# Designing an antibody against ribosomal protein eS6

The target was eS6, a protein of the small ribosomal subunit of the archaeon Methanococcus maripaludis.

Target sequence: MAFKVVVSDTKTGKSYQFETESTALIGKKIGDEISGSVVELEGYKLKITGGSDKCGFAMRHDIHGAMKMRVLLKEGPGYNVKEKGLRRRKSLRGNTISKDVTLINTKVVEYGSAPLGGEPESTE

The site spanned strands, loops and short helical segments. It was rich in glutamates, including Glu19, Glu33, Glu40, Glu42 and Glu119, but also held Lys28, Lys45 and the nonpolar Ala24, Ile34, Val38 and Val39.

The binder was an antibody Fv, made of heavy-chain (HC) and light-chain (LC) variable domains, each numbered sequentially.

Starting design: VH: QITLKESGPTLVKPTQTLTLTCTFSGFSLGTFGVGVSWIRQPPGKALEWLALIRKNGVRGNNPSLKSRLTVTKDTSKNQVVLTMTNMDPVDTATYYCARISHDLGFDYWGQGTLVTVSS VL: DIQMTQSPSSLSTSVGDRVTITCRASQGISDNLAWYQQKPGKAPKLLIYEASNLHSGVASRFSGSGSGTDFTFTISSLQPEDVATYFCQQSFLLPWTFGQGTKLEIK

Co-folded model of the target and the binder:
């Protein structure tokens, strides 16, 4: 299986997408810090900020576990409900990464020496 | 079927430059997530990680040795080369090359080569 | 640099006994920890990765647990072939670092 990992560079505001087959992500939760080595960003420390499953349902930090459930929502991070008034029922996924998660959002907490984008126009 | 083997001199005089070659088979550094590291072990002491190289080049060196280490690769020959300048008797160790997939531990190691640095 | 401290430094015990070795990281490393076995004159052998996952072909008597800073390696029933030195290693931040080792012997 493969995960898409988005790495947000908080200094530049840019985001970079990587793919990984590493199983090290399974069982991690929103808020966990991980080594960037899972996407070949050695020396980076990343924080999991969210994600979505193969059906597009978003992970929530306040819903424990790896399971999908239906909840009543209004507008939230990475999700914008523009229809049917102020609230509607949505299927959401818990805060824990499982094999059903396809997209994982992260941000850089500590920088390594390698550049985030592409082949290095490296500062070293 | 995955193998790695270190080759190079076993005796080096102080101040000389050490060059070791890791020749491997059964995998490619062109594969995403695959890396090769150099790791050394002084007699009776802990292992010391030296460097990591992957598809996109060197991903890091041990900062305690930073200016002394150069790691290069030849992907077509399945080789990684360690060059270490200004050798000193404290650098006497068994030098290993080892494979890693992402960050999941070094799953294949060469047999190691003992390098002795003495006058 | 993240320091890895193992305890005990050596251990002598009997065949069939449960063996426990600990590893402490100087800062949090999530579950980015591996355990290796090394016999004299040989390269290390990977036993456990990601703190608790048994590497392919490794006997089920070996196990690992922990996350964050405190990690435990266990041999449920010591066998004669388990005489070796055991190392932990973190892969959370560069430089990757190893514990000083635990020498395991049979009485």
């Amino acid at each position: 299986m493969a995960f898409k990992v988005v790495v947000s560079d908080t200094k530049t505001g840019k985001s970079y997408q990587f793919e990984t087959e590493s199983t090290a992500l399974i069982g991690k939760k929103i808020g966990d810090e991980i080594s960037g080595s899972v996407v070949e960003l050695e020396g980076y420390k990343l924080k999991i900020t969210g994600g979505s499953d193969k059906c597009g349902f978003a992970m929530r930090h306040d819903i424990h576990g790896a399971m999908k459930m239906r909840v009543l929502l209004k507008e939230g991070p990475g999700y914008n409900v523009k229809e049917k008034g102020l609230r509607r029922r949505k299927s959401l996924r818990g805060n824990t990464i499982s094999k059903d998660v396809t997209l994982i959002n992260t941000k850089v907490v500590e920088y390594g020496s390698a550049p985030l984008g592409g082949e290095p126009e490296s500062t070293e | 079927q995955i193998t790695l083997k270190e080759s190079g001199p076993t005796l080096v005089k102080p101040t000389q430059t050490l060059t070791l070659t890791c020749t491997f088979s059964g995998f490619s550094l062109g594969t995403f997530g695959v890396g090769v590291s150099w790791i050394r072990q002084p007699p009776g002491k802990a292992l010391e990680w030296l460097a990591l190289i992957r598809k996109n080049g060197v991903r890091g060196n041990n900062p305690s040795l930073k200016s002394r280490l150069t790691v290069t690769k030849d992907t077509s020959k399945n080789q990684v080369v360690l060059t270490m300048t200004n050798m000193d008797p404290v650098d006497t160790a068994t030098y290993y090359c080892a494979r890693i997939s992402h960050d999941l531990g070094f799953d294949y190691w060469g047999q190691g080569t003992l390098v002795t640095v003495s006058s | 640099d993240i320091q890895m401290t193992q305890s005990p430094s050596s251990l002598s015990t009997s065949v069939g006994d449960r063996v426990t070795i600990t590893c402490r990281a100087s800062q949090g490393i999530s579950d980015n920890l591996a355990w290796y076995q090394q016999k004299p004159g040989k390269a290390p052998k990977l036993l456990i990765y990601e703190a608790s996952n048994l590497h392919s072909g490794v006997a089920s008597r070996f196990s690992g647990s922990g996350s964050g800073t405190d990690f435990t390696f266990t041999i449920s029933s010591l066998q004669p072939e388990d005489v070796a030195t055991y190392f932990c290693q973190q892969s959370f931040l560069l430089p990757w670092t190893f514990g000083q080792g635990t020498k395991l012997e049979i009485k």

All structures and binding changes were computed, not measured: a model predicted each interface and then scored it. Each mutant was built on and compared with the incumbent, the best design so far. The first incumbent, the starting design, could not be placed reliably on the target.

## HC D103P with LC F92D and L93G

HC D103P, LC F92D and LC L93G together came out behind in the prediction. They put a rigid proline into CDR-H3 and removed hydrophobic side chains from CDR-L3. Neither design had a dependable binding geometry, so contacts could not explain the loss, and the starting design stayed.

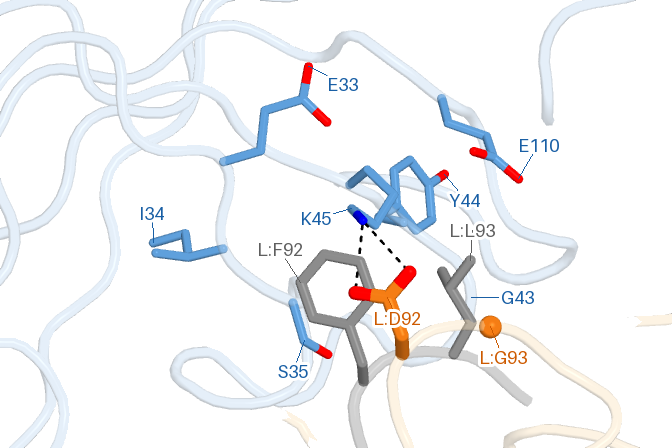
LC F92D and L93G are shown with target Glu33, Ile34 and Lys45, with old side chains gray, new ones orange and target residues blue. Each close-up shows one of several predicted models, with close polar atoms joined by dashes; the discussion ignores those that don't recur across predictions.

## HC R59K

Computed binding went down with HC R59K. This CDR-H2 mutation kept the positive charge but exchanged a broad guanidinium group for a compact amine. The antibody's placement remained uncertain, leaving the cause unknown, and the mutation was dropped.

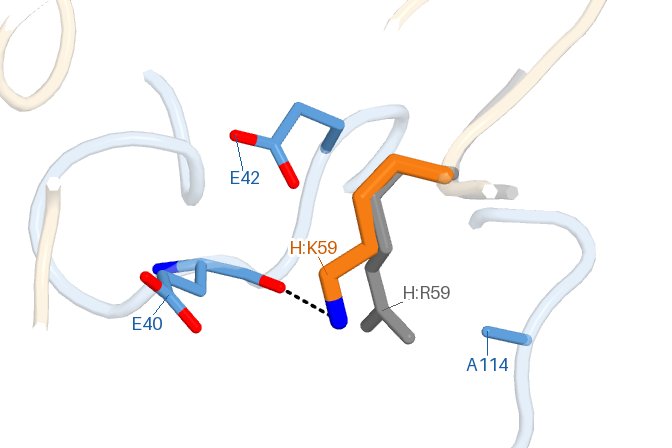
HC R59K is shown with target Glu40, Glu42 and Ala114.

## HC K55R, N56K and G57D

With HC K55R, N56K and G57D in CDR-H2, the modelled interaction got stronger, and this mutant became the incumbent. A credible complex now emerged, in which HC Arg55 lay against target Glu40 and formed a salt bridge with it. Arginine suits such a partner because its flat, charged end offers both packing surface and hydrogen-bond donors. HC Lys56 and Asp57 made no consistent target contact. Arg55 was thus a plausible contributor, though the gain belonged to the set.

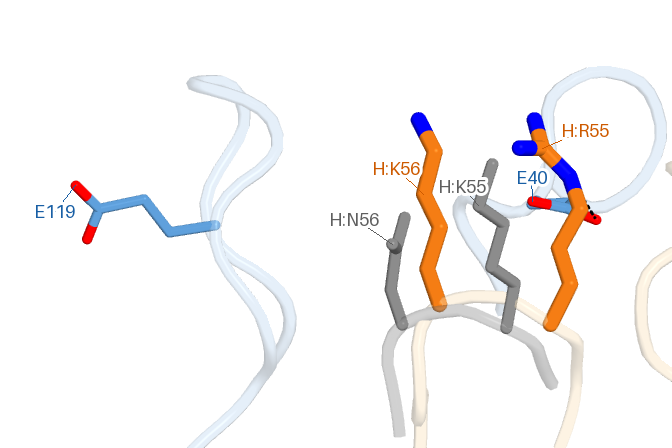
HC K55R and N56K are shown with target Glu40 and Glu119.

## HC F32K and L52Y

The modelled interface deteriorated sharply with HC F32K and L52Y, and both were discarded. In the incumbent, HC Phe32 in CDR-H1 rested against target Thr20, Val39 and Glu40, while HC Leu52 in CDR-H2 met Glu42. The mutant had no reliable placement. Lost aromatic packing or crowding by tyrosine might have been responsible; added positive charge evidently guaranteed nothing, even on an acidic surface.

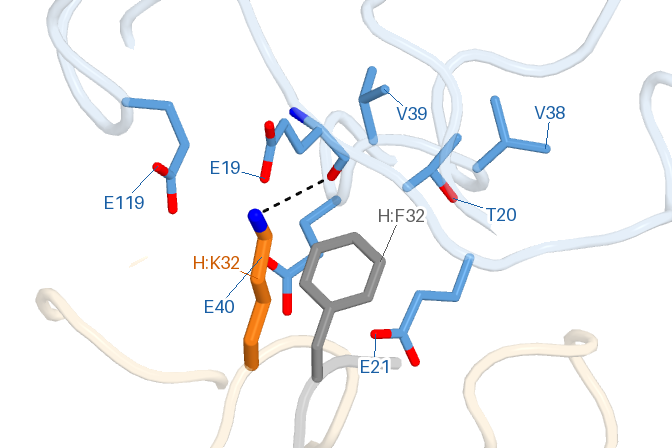
HC F32K is shown with target Thr20, Val39 and Glu40.

## HC R55H

HC R55H left computed binding about the same. Histidine hydrogen-bonded to target Glu40, replacing arginine's packing and salt bridge. Meanwhile, HC Arg59 gained a salt bridge to Glu40, and HC Asp103 a hydrogen bond to target Ser22. Against that, HC Asp57 approached the like-charged target Glu119, and HC Phe32 lost its packing with Val39. These shifts may have cancelled out. The incumbent kept Arg55.

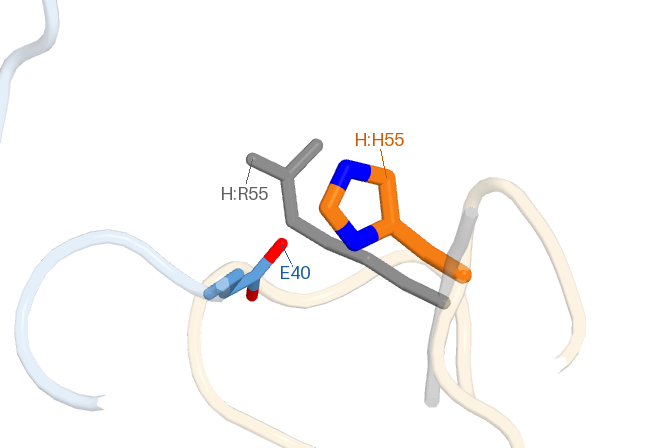
HC R55H is shown with target Glu40.

## LC E50W

LC E50W finished roughly level with the incumbent in the prediction and was not kept. In CDR-L2, glutamate had contacted target Ala24, and the larger tryptophan covered Thr23 as well. Hydrogen bonds appeared from HC Lys56 and His102 to the backbones of target Gly117 and Val38, respectively, and from LC Ser30 to target Lys28. However, HC Arg55 lost its packing against Glu40. Extra contacts did not add up to a predicted gain.

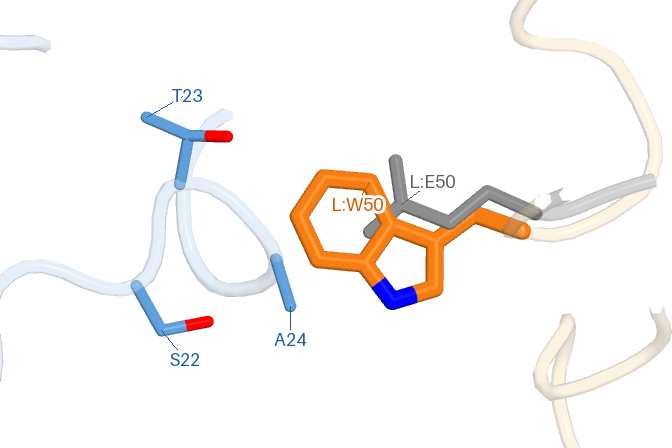
LC E50W is shown with target Ser22, Thr23 and Ala24.

## HC G33H and R54K

The modelled interaction was essentially unchanged in strength by HC G33H and R54K, so the incumbent stood. HC His33 preserved glycine's backbone hydrogen bond to target Glu40 and added a bond to the backbone of Ser37. HC Lys54 retained the salt bridge to target Glu42 but lacked arginine's packing against Glu40 and Glu42. Elsewhere, HC Asp103 gained contacts with target Ser22 and Thr23, while HC Phe32, Leu52 and Arg55 lost some packing. New polar contacts seemed to offset a looser fit.

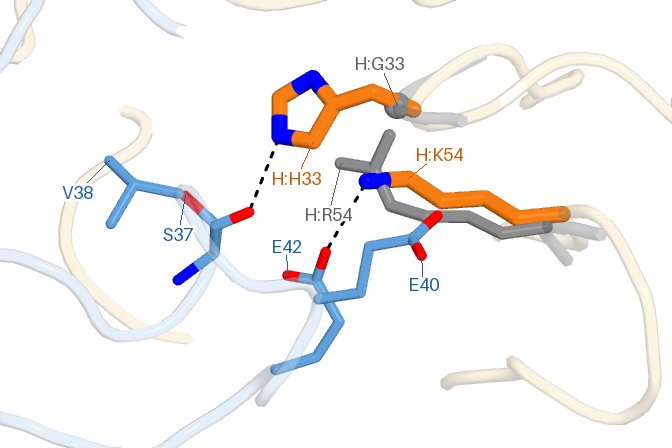
HC G33H and R54K are shown with target Ser37, Glu40 and Glu42.

## HC G33Y and R54K with LC N32T

Combining HC G33Y, HC R54K and LC N32T sent computed binding far down, and the mutant was rejected. HC Gly33 and Arg54 had engaged target Glu40 and Glu42 between them, while LC Asn32 only grazed Ser35. Afterwards, no trustworthy complex was found. Since R54K had been tolerated alongside His33, the bulkier Tyr33 was a reasonable suspect, but the LC mutation could not be excluded.

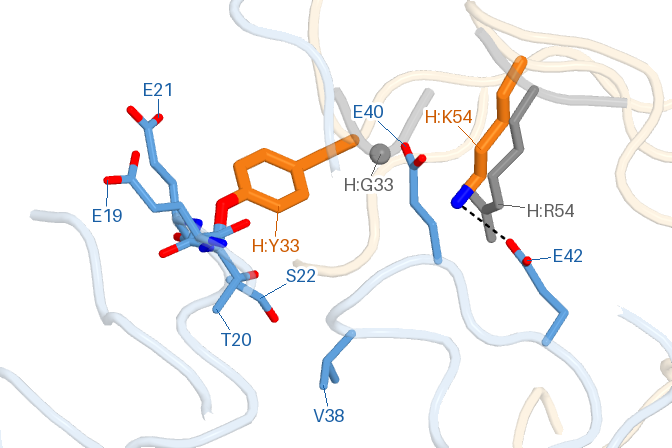
HC G33Y and R54K are shown with target Val38, Glu40 and Glu42.

## HC F32N and V58R

HC F32N and V58R improved the modelled interface and were carried forward. HC Asn32 exchanged phenylalanine's packing for a hydrogen bond to the backbone of target Glu19. Where HC Val58 had made no lasting contact, the longer, positive Arg58 lay against target Glu40 and formed a salt bridge with Glu119. HC His102 also gained a hydrogen bond to target Thr20 and packing with Val38, while LC Leu93 lost its packing against Gly43. Both mutations made chemical sense on this polar, acidic surface, but neither was tested alone.

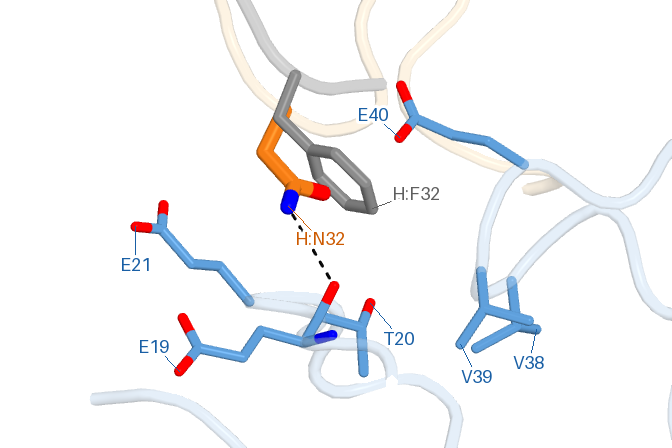
HC F32N is shown with target Glu19, Thr20, Val39 and Glu40.

## HC N32F with LC F92D and W96Y

The mutant carrying HC N32F, LC F92D and LC W96Y fell far behind in the prediction and was set aside. Its binding geometry was unresolved. In the incumbent, HC Asn32 bonded to target Glu19, and LC Trp96 brushed Ser37 and Glu42. LC Phe92 nestled against target Glu33, Ile34 and Lys45, its backbone hydrogen-bonded to Ser35. Aspartate there would remove the ring and bring negative charge near Glu33, a plausible but unisolated cause.

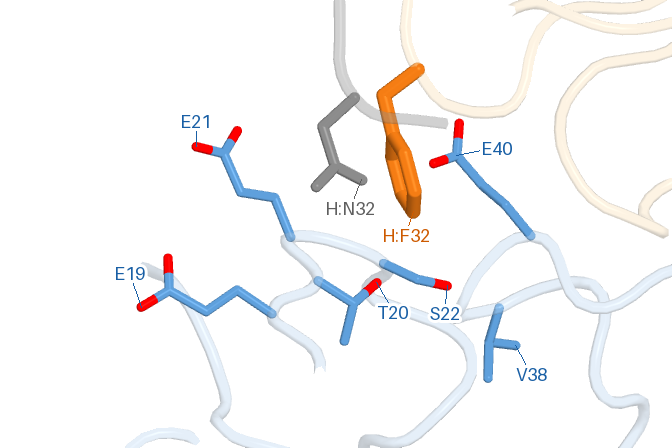
HC N32F is shown with target Glu19, Thr20 and Glu40.

## HC S101G and H102N with LC F92S

HC S101G, HC H102N and LC F92S were together expected to hurt binding badly, and none was retained. In CDR-H3, HC Ser101 had no regular target partner, but His102 hydrogen-bonded to target Thr20 and lay against Glu21, Ser22 and Val38. With the rings of both HC His102 and LC Phe92 gone, the antibody could not be positioned with confidence. Either loss, or added flexibility from glycine, could have mattered.

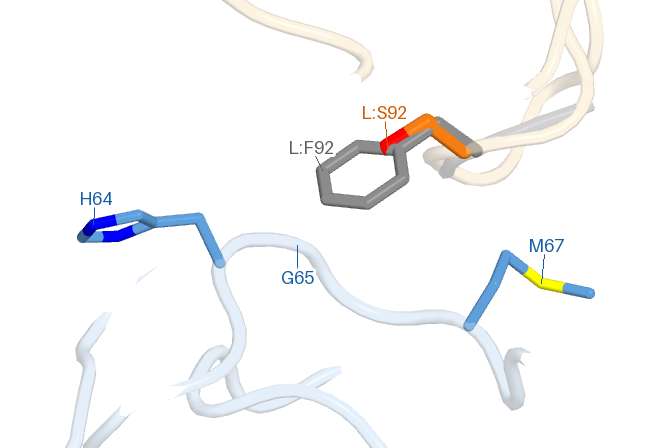
LC F92S is shown with target His64, Gly65 and Met67, with the old binder laid onto the new pose.

## LC F92S

On its own, LC F92S made the modelled interaction much weaker, so Phe92 stayed. No convincing complex survived this single change. A small, polar serine presumably could not replace the ring's fit against target Ile34 and the carbon stems of Glu33 and Lys45. This mutation was enough to produce a large loss like the preceding one, although that did not prove its earlier companions harmless.

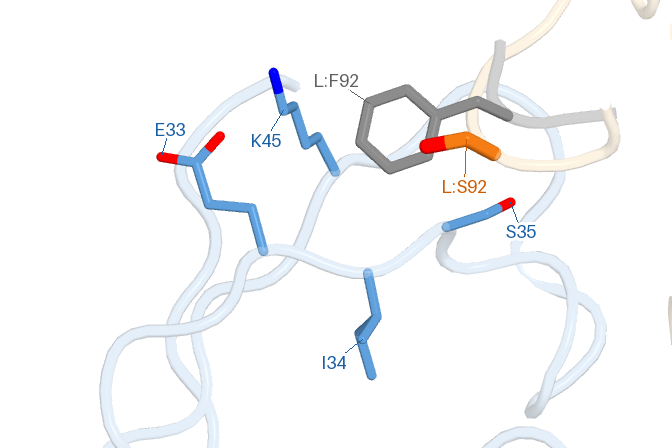
LC F92S is shown with target Glu33, Ile34, Ser35 and Lys45.

## HC R54Y and D103N with LC S30N

Computed binding dropped steeply with HC R54Y, HC D103N and LC S30N, and the incumbent remained. HC Arg54 had supplied packing and a salt bridge to target Glu42. HC Asp103 had only light contact with target Ala24, Ser35, Ser37 and Val38, as did LC Ser30 with Lys28 and Glu33. Neutral tyrosine could not preserve the salt bridge, but with simultaneous mutations and no dependable new geometry, that explanation remained an inference.

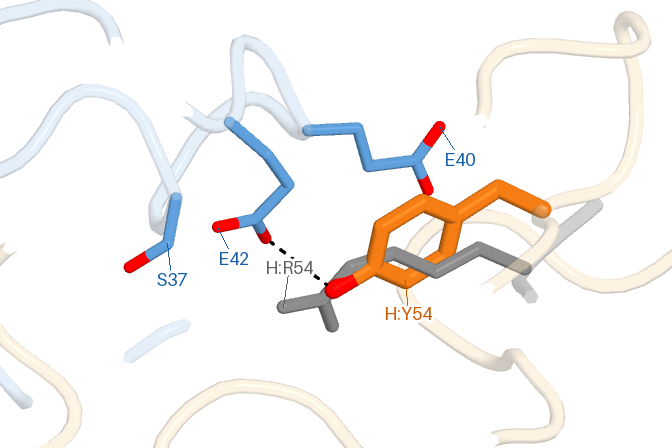
HC R54Y is shown with target Ser37, Glu40 and Glu42.

## LC L93Y

LC L93Y came out ahead in the prediction and became the incumbent. Like leucine, tyrosine rested against target Lys45, while neighbouring LC Phe92 lost its backbone hydrogen bond to Ser35. An aromatic face may suit lysine's long, charged side chain better, but the contacts alone did not explain the gain.

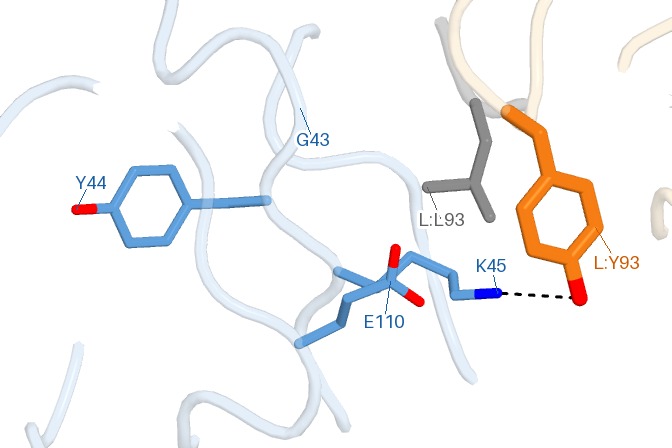
LC L93Y is shown with target Gly43, Tyr44, Lys45 and Glu110.

## The resulting design and its lessons

The best design carried HC F32N, K55R, N56K, G57D and V58R, plus LC L93Y. It stood far ahead of the start in predicted binding, with moderate confidence in its interface.

Final design: VH: QITLKESGPTLVKPTQTLTLTCTFSGFSLGTNGVGVSWIRQPPGKALEWLALIRRKDRRGNNPSLKSRLTVTKDTSKNQVVLTMTNMDPVDTATYYCARISHDLGFDYWGQGTLVTVSS VL: DIQMTQSPSSLSTSVGDRVTITCRASQGISDNLAWYQQKPGKAPKLLIYEASNLHSGVASRFSGSGSGTDFTFTISSLQPEDVATYFCQQSFYLPWTFGQGTKLEIK

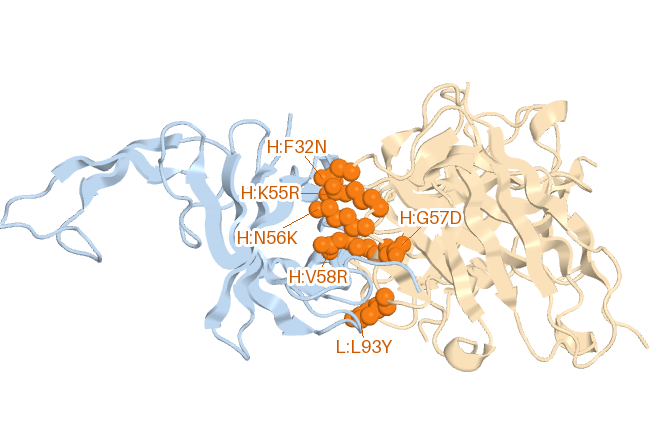
The final complex is shown with the target pale blue, the binder pale orange and side chains that differ from the start as orange spheres.

The predictions favored long, positive side chains in CDR-H2: HC Arg54, Arg55 and Arg58 paired with target Glu42, Glu40 and Glu119, respectively. HC His55, or Lys54 alongside His33, was tolerated without benefit. Hydrogen bonding suited HC Asn32, the Gly33 backbone and His102, which engaged target Glu19, Glu40 and Thr20. In support, HC Leu104 and LC Glu50 covered target Ala24, and LC Asp31 paired with Lys28.

In CDR-L3, the predictions favored aromatic rings, with LC Phe92 against target Glu33, Ile34 and Lys45, and LC Tyr93 against Lys45. The clearest thing to avoid was a small, polar residue at LC position 92, and HC R59K was also unfavorable in the starting design. Lysine at HC position 32 and tyrosine at HC positions 33, 52 or 54 deserved caution, though each appeared only in combination. Overall, the modelled site preferred arginines at its glutamate cluster and aromatic packing on the neighbouring strands.